# An Antibody Fv Against a Photorhabdus Fibronectin Type-III Protein

The starting design is an antibody Fv that sits against loops and neighboring strands of a fibronectin type-III domain-containing protein from Photorhabdus. Every structure and binding change here is a computer prediction, not a measurement.

Target: MAQIQINPNQATDIYNNGNILIPSYQPHLGIKNVGLAPVKVSSHWAPPFGDYTQYSVIEVPPGEVGILLPPPNLIYFFKVTATNLSGFLTAKIEMEVGTHNTPPWK

Starting design: VH: DVQLKQSGPGLVQPSQSLSITCTVSGFSLTSYNVHWVRQSPGKGLEWLGVIFNKGGTLYNAAFISRLTISKDNSKSQVFFKMNSLQANDTGIYYCGRSTDDYYLDYWGQGTSVTVSS VL: DIQMTQTTSSLSASLGDRVTISCRASQDAKKLVNWYQQKPDGTVKLLIYYASKLHSGVPSRFSGSGSGTDYSLTISNLEQEDIATYFCQQVGDDSLTFGGGTKLEIK

Predicted structure:
Amino acid sequence: MAQIQINPNQATDIYNNGNILIPSYQPHLGIKNVGLAPVKVSSHWAPPFGDYTQYSVIEVPPGEVGILLPPPNLIYFFKVTATNLSGFLTAKIEMEVGTHNTPPWK
Amino acid sequence: DVQLKQSGPGLVQPSQSLSITCTVSGFSLTSYNVHWVRQSPGKGLEWLGVIFNKGGTLYNAAFISRLTISKDNSKSQVFFKMNSLQANDTGIYYCGRSTDDYYLDYWGQGTSVTVSS
Amino acid sequence: DIQMTQTTSSLSASLGDRVTISCRASQDAKKLVNWYQQKPDGTVKLLIYYASKLHSGVPSRFSGSGSGTDYSLTISNLEQEDIATYFCQQVGDDSLTFGGGTKLEIK
Repeated sequence: MAQIQINPNQATDIYNNGNILIPSYQPHLGIKNVGLAPVKVSSHWAPPFGDYTQYSVIEVPPGEVGILLPPPNLIYFFKVTATNLSGFLTAKIEMEVGTHNTPPWK
Repeated sequence: DVQLKQSGPGLVQPSQSLSITCTVSGFSLTSYNVHWVRQSPGKGLEWLGVIFNKGGTLYNAAFISRLTISKDNSKSQVFFKMNSLQANDTGIYYCGRSTDDYYLDYWGQGTSVTVSS
Repeated sequence: DIQMTQTTSSLSASLGDRVTISCRASQDAKKLVNWYQQKPDGTVKLLIYYASKLHSGVPSRFSGSGSGTDYSLTISNLEQEDIATYFCQQVGDDSLTFGGGTKLEIK
């Protein structure tokens, strides 16, 4: 499990999956905030040749774990973005990818 | 008036556990974080860990295997438990509160802990 | 982890003096530095946060400055009640390390 660092007020994509021809189910994501900055985690989907639309969002406070639920349907393009909500502190998160049916970490 | 009042034993035998209760008044544990810091002759001031207003915890990596911080919001109490104390754990243990800017604006009076050899 | 070094461990000064206590970070602390006062009885109070911002209720004779790796606390017009040990602390990473402290005595 890799630690992801996010600079103040920045965002980074932590998960990407897509196929222009064949849509698929997307997994649960588990996010553990192991730093001092709060983090927003948002998922987005897009059809072929279309723009991303936000599906869901969670906030993961310092020292907590959040589970991001996948969409229930087949998706062509899916990405998840983590945003550091602090203007001062570096955010540190750990991410684990589950399956469509099963979240990581219990 | 913001206060953090500490209780707990002053003398601990080697390999025993240390328990300290920090009872707060003048603020809610759901709005502020509480940190633990110790002062020892060998290492000066050391940050040990924090329990956040929302209940998450973070620990100094050197202590994570033997330190547990918990709280009871309704009783305004924060609990510090450290296992397996040795002589170099002798020192003064403080609780202190912060917001998300992580400066400790109010501190408890300190708990002097001596681990007999 | 960012380490904080206070090379002066003790310092003597006269009432009314201006005193400067230094703190050096092992890497850029981005002004995320706090200063604390520990009285001889063990009581600890916050003086300065974010390198230069005076905490509520702290006398204006206390001031902080610095950026990058070099930070300082200045006490003007030293008073008897300022006998204490002064600590810096960085908040720029999750280690939250303190300097070794500078004990101030009045001659």

Numbering runs sequentially along each chain, without an antibody scheme. In CDR-H2, heavy-chain F52 rests on target P62 and G63, heavy-chain K54 on target P61, and heavy-chain L58 on target V34, G35 and G63. In CDR-H3, heavy-chain Y102 lies against target L36 and L89 and hydrogen-bonds to the L36 backbone. Light-chain L32 and Y50 meet target F88, while in CDR-L3, light-chain L96 touches target L36 and light-chain D94 forms a salt bridge with target K92.

## 1. Heavy-chain F52L/Y102W

Q: Suppose we order heavy-chain F52L/Y102W. Should it bind better or worse than the starting design?

A: Far worse, by prediction. Leucine removes the ring over target P62, and tryptophan replaces the tyrosine that bonds to target L36. The candidate has no reliable pose, and neither mutation can be blamed alone.

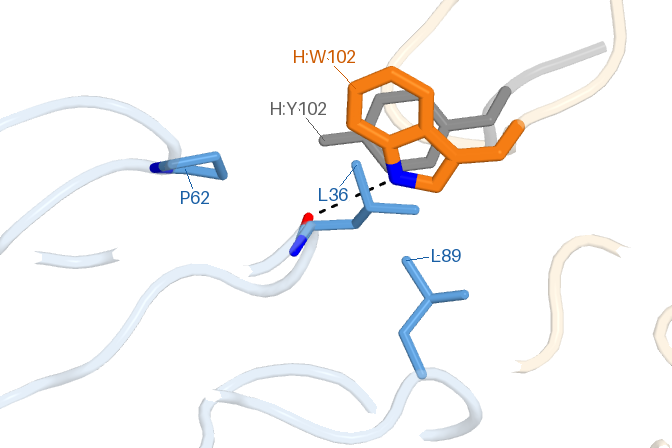
Heavy-chain Y102W, with the old side chain gray, the new one orange, and target L36, P62 and L89 blue. In every panel, a dashed line is a polar contact in that particular model; the text follows the consensus of the predictions, so the two can differ.

## 2. Heavy-chain L58Y/D100L

Q: Would heavy-chain L58Y/D100L hurt binding?

A: Yes, it is predicted to hurt badly. A bulkier ring replaces the leucine against target V34 and G35, while a CDR-H3 aspartate that only grazes target L89 loses its charge. Crowding is possible, but the new contacts are uncertain.

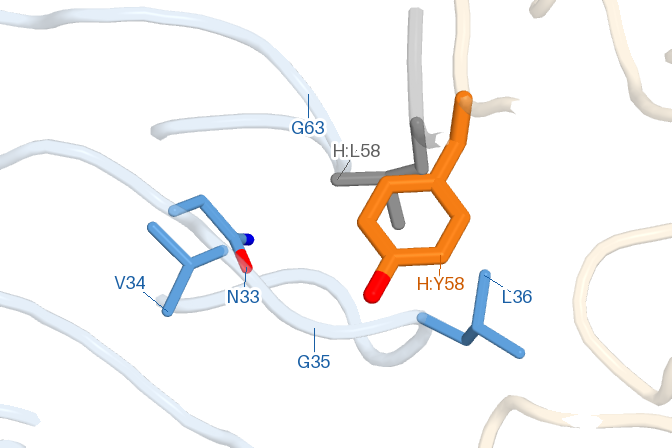
Heavy-chain L58Y beside target V34, G35 and G63.

## 3. Heavy-chain Y102G/light-chain D94S

Q: Does heavy-chain Y102G/light-chain D94S strengthen binding?

A: No, modelled binding gets much weaker, and no clear pose emerges. Glycine deletes the side chain against target L36 and L89, and serine cannot form a salt bridge with target K92. Either loss could matter.

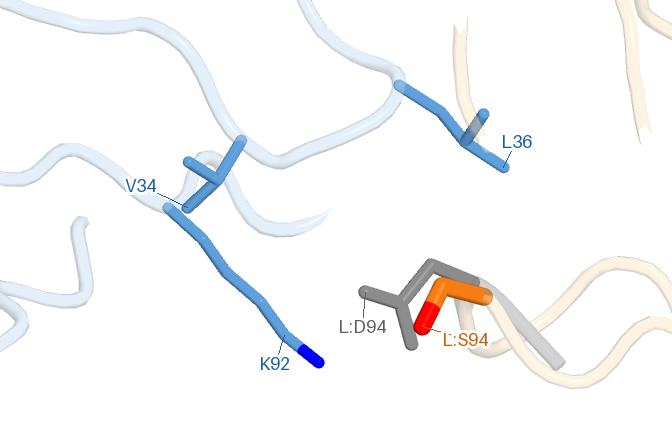
Light-chain D94S laid onto the earlier pose, near target V34, L36 and K92.

## 4. Heavy-chain N53D

Q: Relative to the running best, would heavy-chain N53D be expected to raise or lower binding?

A: Lower it, most likely. This CDR-H2 asparagine has no lasting contact with the target, and the aspartate candidate cannot be placed reliably, so contacts do not explain the result.

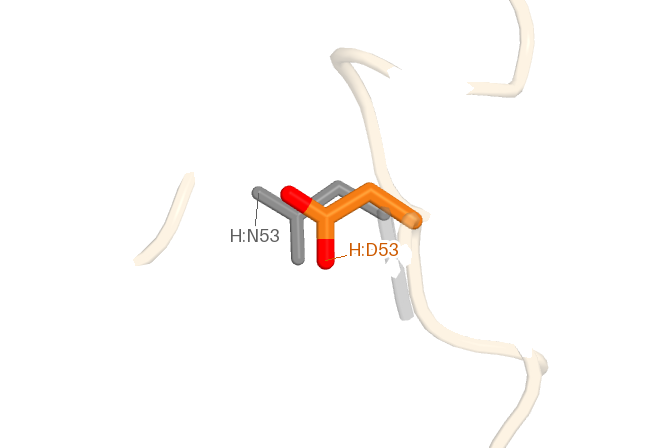
Heavy-chain N53D, with no target residue close enough to show.

## 5. Heavy-chain G56H

Q: If heavy-chain G56H were the only difference, would binding stay the same?

A: No, it is predicted to fall sharply. This CDR-H2 glycine skims target P62, G63 and E64. There may be no room for a histidine ring, though without a trustworthy pose that remains an inference.

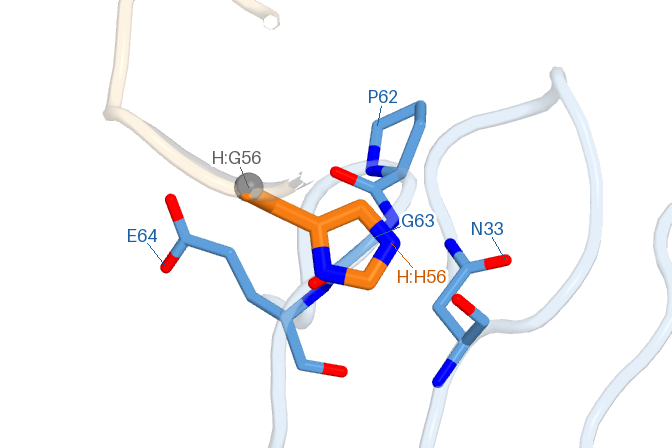
Heavy-chain G56H laid onto the earlier pose, near target P62, G63 and E64.

## 6. Light-chain D94M

Q: If we order light-chain D94M, should we expect better or worse binding?

A: Much worse; computed binding drops and the pose becomes uncertain. Methionine could still lie along target K92, but it cannot pair with the lysine's positive charge. This single mutation suggests that the salt bridge matters.

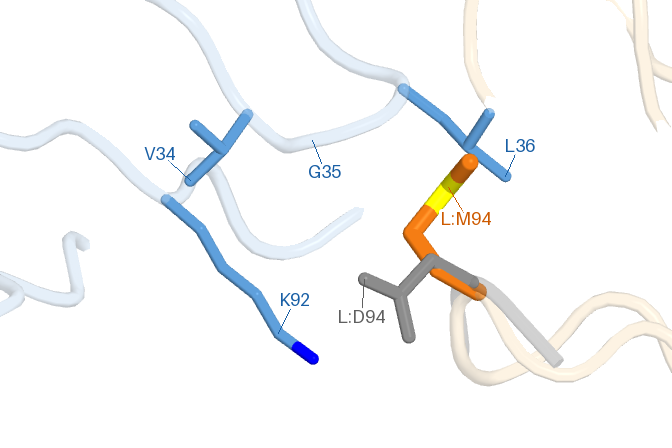
Light-chain D94M laid onto the earlier pose, near target V34, L36 and K92.

## 7. Heavy-chain L58T

Q: Would heavy-chain L58T hurt how the binder sticks?

A: Yes, the predicted harm is large. Threonine is shorter and more polar than leucine, so it may fail to cover target V34, G35 and G63. Where it would sit is unresolved.

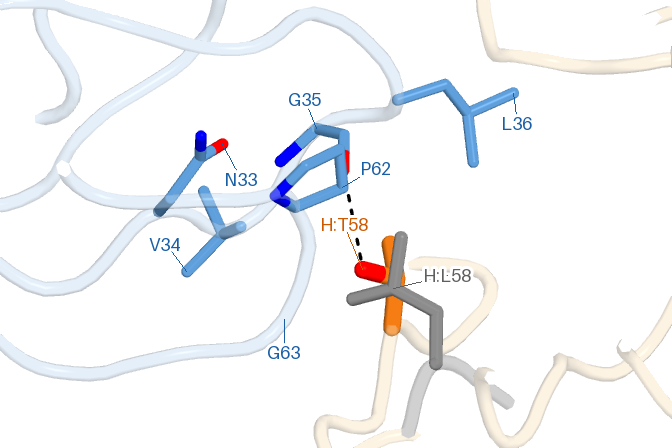
Heavy-chain L58T beside target V34, G35 and G63.

## 8. Heavy-chain T57S/Y102F

Q: Does heavy-chain T57S/Y102F tighten binding?

A: No, predicted binding is far weaker, with no dependable pose. Serine trims a methyl group from a CDR-H2 residue that brushes target G63. Phenylalanine keeps the ring but lacks the hydroxyl for bonding to the target L36 backbone, a plausible cause that this pair cannot isolate.

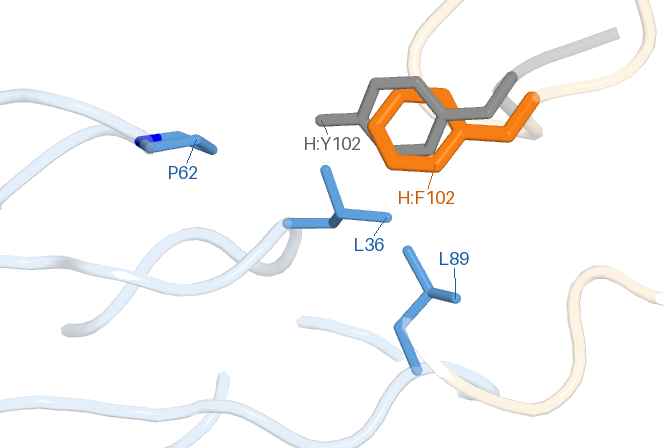
Heavy-chain Y102F beside target L36, P62 and L89.

## 9. Light-chain D93S/D94Y

Q: Would light-chain D93S/D94Y raise or lower binding?

A: It is expected to lower it greatly. CDR-L3 loses neighboring negative charges, one in glancing contact with target L36 and the other paired with target K92. The new arrangement is unclear, but losing the salt bridge would fit candidate 6.

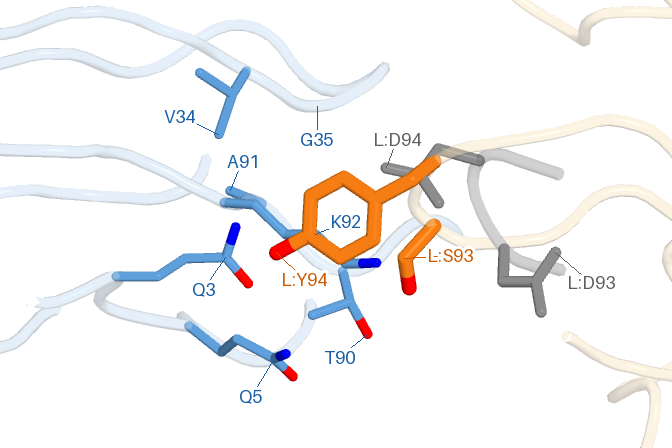
Light-chain D93S/D94Y laid onto the earlier pose, near target V34, T90 and K92.

## 10. Light-chain L32R

Q: With light-chain L32R as the only change, would binding remain the same?

A: No, predicted binding increases greatly. This CDR-L1 position lies against target F88 both before and after. Arginine's charged, flat end can interact favorably with an aromatic ring, which may explain the gain.

Elsewhere, backbone-to-backbone hydrogen bonds now join heavy-chain T57 to target G63 and light-chain D93 to target L36. Heavy-chain L58 also reaches target L36, suggesting a closer overall fit. This candidate becomes the running best, and light-chain R32 is carried forward.

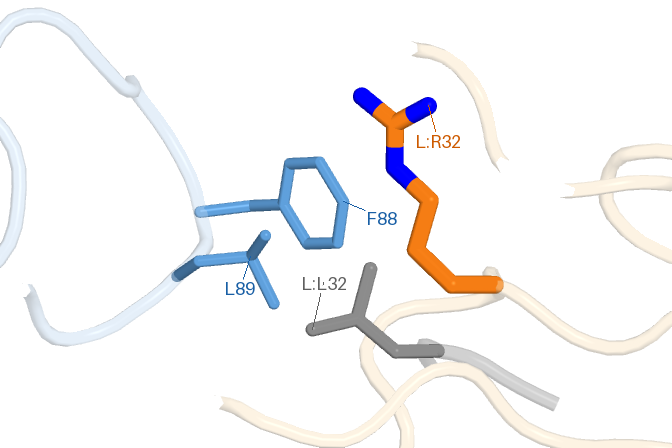
Light-chain L32R beside target F88 and L89.

## 11. Heavy-chain D100S

Q: Say we order heavy-chain D100S. Does it bind better or worse than the running best?

A: Neither; the prediction is about the same. Neither aspartate nor serine keeps contact with the target here. The bond between heavy-chain T57 and target G63 disappears at no evident cost, and the mutation is not kept.

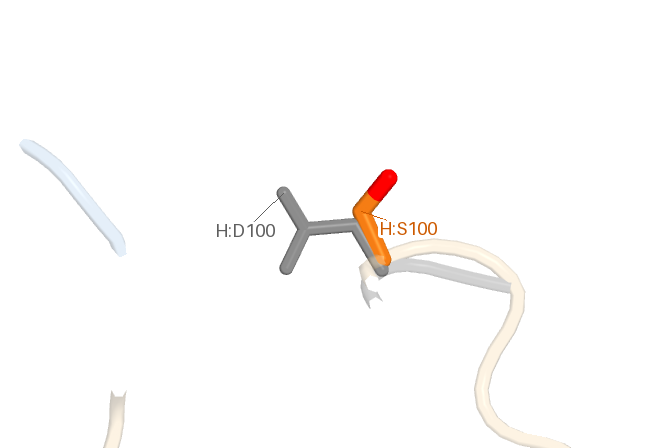
Heavy-chain D100S, with no target residue near enough to draw.

## 12. Heavy-chain L58Q

Q: Would heavy-chain L58Q weaken the binder's hold?

A: Yes, it is predicted to. Glutamine gains a hydrogen bond to the target V34 backbone but gives up leucine's packing against target V34, G35, L36 and G63. The heavy-chain T57 backbone bond also goes. A polar contact seems a poor substitute for nonpolar coverage here.

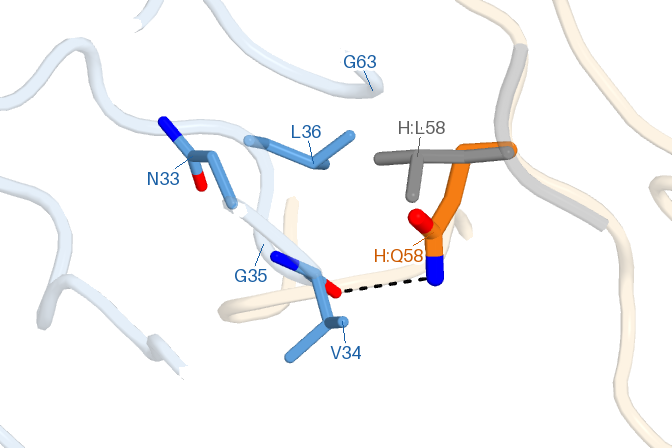
Heavy-chain L58Q beside target V34, G35, L36 and G63.

## 13. Heavy-chain Y102P

Q: Does heavy-chain Y102P strengthen binding?

A: No, modelled binding weakens. Proline still meets target L89 but loses both the packing and the hydrogen bond with target L36. Heavy-chain F52 no longer rests on target G63, and heavy-chain T57 loses its bond there. Light-chain D93 trades its bond to the target T90 backbone for one to target Q5. The tyrosine apparently helps seat the other loops too.

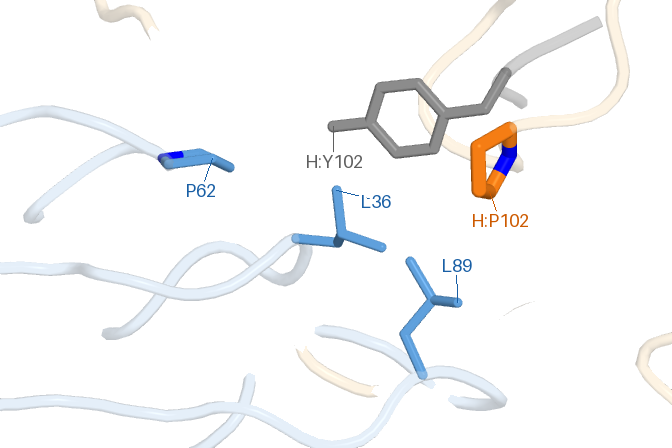
Heavy-chain Y102P beside target L36, P62 and L89.

## 14. Heavy-chain F52M/light-chain A29G

Q: Would heavy-chain F52M/light-chain A29G be expected to raise or lower binding?

A: Raise it, most likely. Methionine stays against target P62 but drops phenylalanine's contacts with target L36 and G63, and the heavy-chain T57 backbone bond is lost. Light-chain position 29, in CDR-L1, has no sustained target contact either way. The contacts do not explain the gain, and neither mutation earns separate credit. Both join the running best.

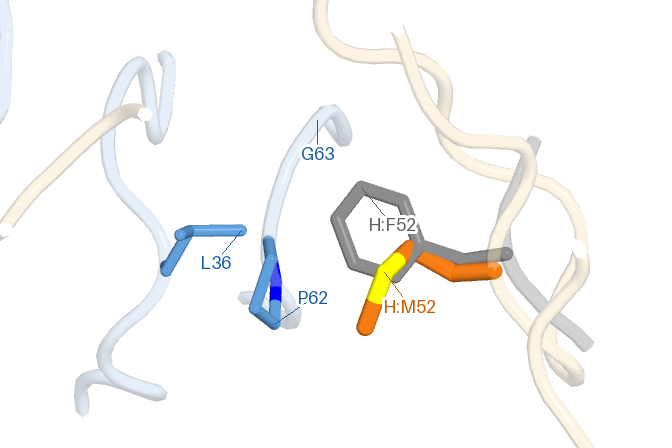
Heavy-chain F52M beside target L36, P62 and G63.

## 15. Heavy-chain Y102V/light-chain D94W

Q: If only heavy-chain Y102V/light-chain D94W set a candidate apart from the running best, would binding hold steady?

A: No, computed binding falls steeply, leaving no convincing pose. Valine lacks the reach and hydroxyl that tyrosine brings to target L36, and tryptophan offers target K92 bulk in place of charge. Both may contribute.

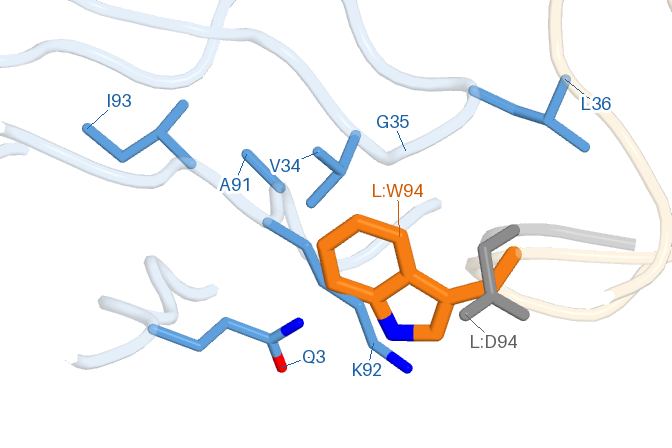
Light-chain D94W laid onto the earlier pose, near target V34, L36 and K92.

## What this target wants

The overall best is candidate 14, carrying heavy-chain F52M and light-chain A29G/L32R. It is predicted to bind far better than the start, with a confidently modelled interface.

Final design: VH: DVQLKQSGPGLVQPSQSLSITCTVSGFSLTSYNVHWVRQSPGKGLEWLGVIMNKGGTLYNAAFISRLTISKDNSKSQVFFKMNSLQANDTGIYYCGRSTDDYYLDYWGQGTSVTVSS VL: DIQMTQTTSSLSASLGDRVTISCRASQDGKKRVNWYQQKPDGTVKLLIYYASKLHSGVPSRFSGSGSGTDYSLTISNLEQEDIATYFCQQVGDDSLTFGGGTKLEIK

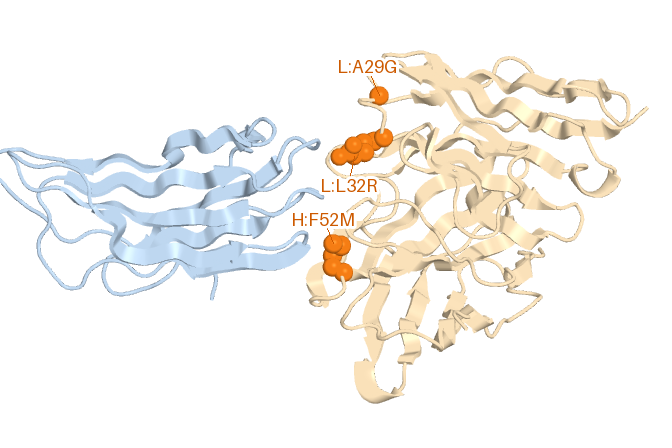
The final complex, with the target pale blue, the binder pale orange, and side chains that differ from the start as orange spheres.

The predictions favor tyrosine at heavy-chain 102, covering target L36 and L89 while bonding to the L36 backbone, and leucine at heavy-chain 58, across target V34, G35, L36 and G63. They also favor aspartate at light-chain 94, opposite target K92, and arginine at light-chain 32, against target F88.

Around these, light-chain D93 bonds to the backbones of target L36 and T90, light-chain V91 meets target F88 and L89, and heavy-chain K54 and M52 rest on target P61 and P62, respectively. Support for that methionine comes only in combination with light-chain G29.

The predictions argue against removing the charge at light-chain 94, replacing heavy-chain Y102, making heavy-chain 58 polar, or placing histidine at heavy-chain 56 or aspartate at heavy-chain 53.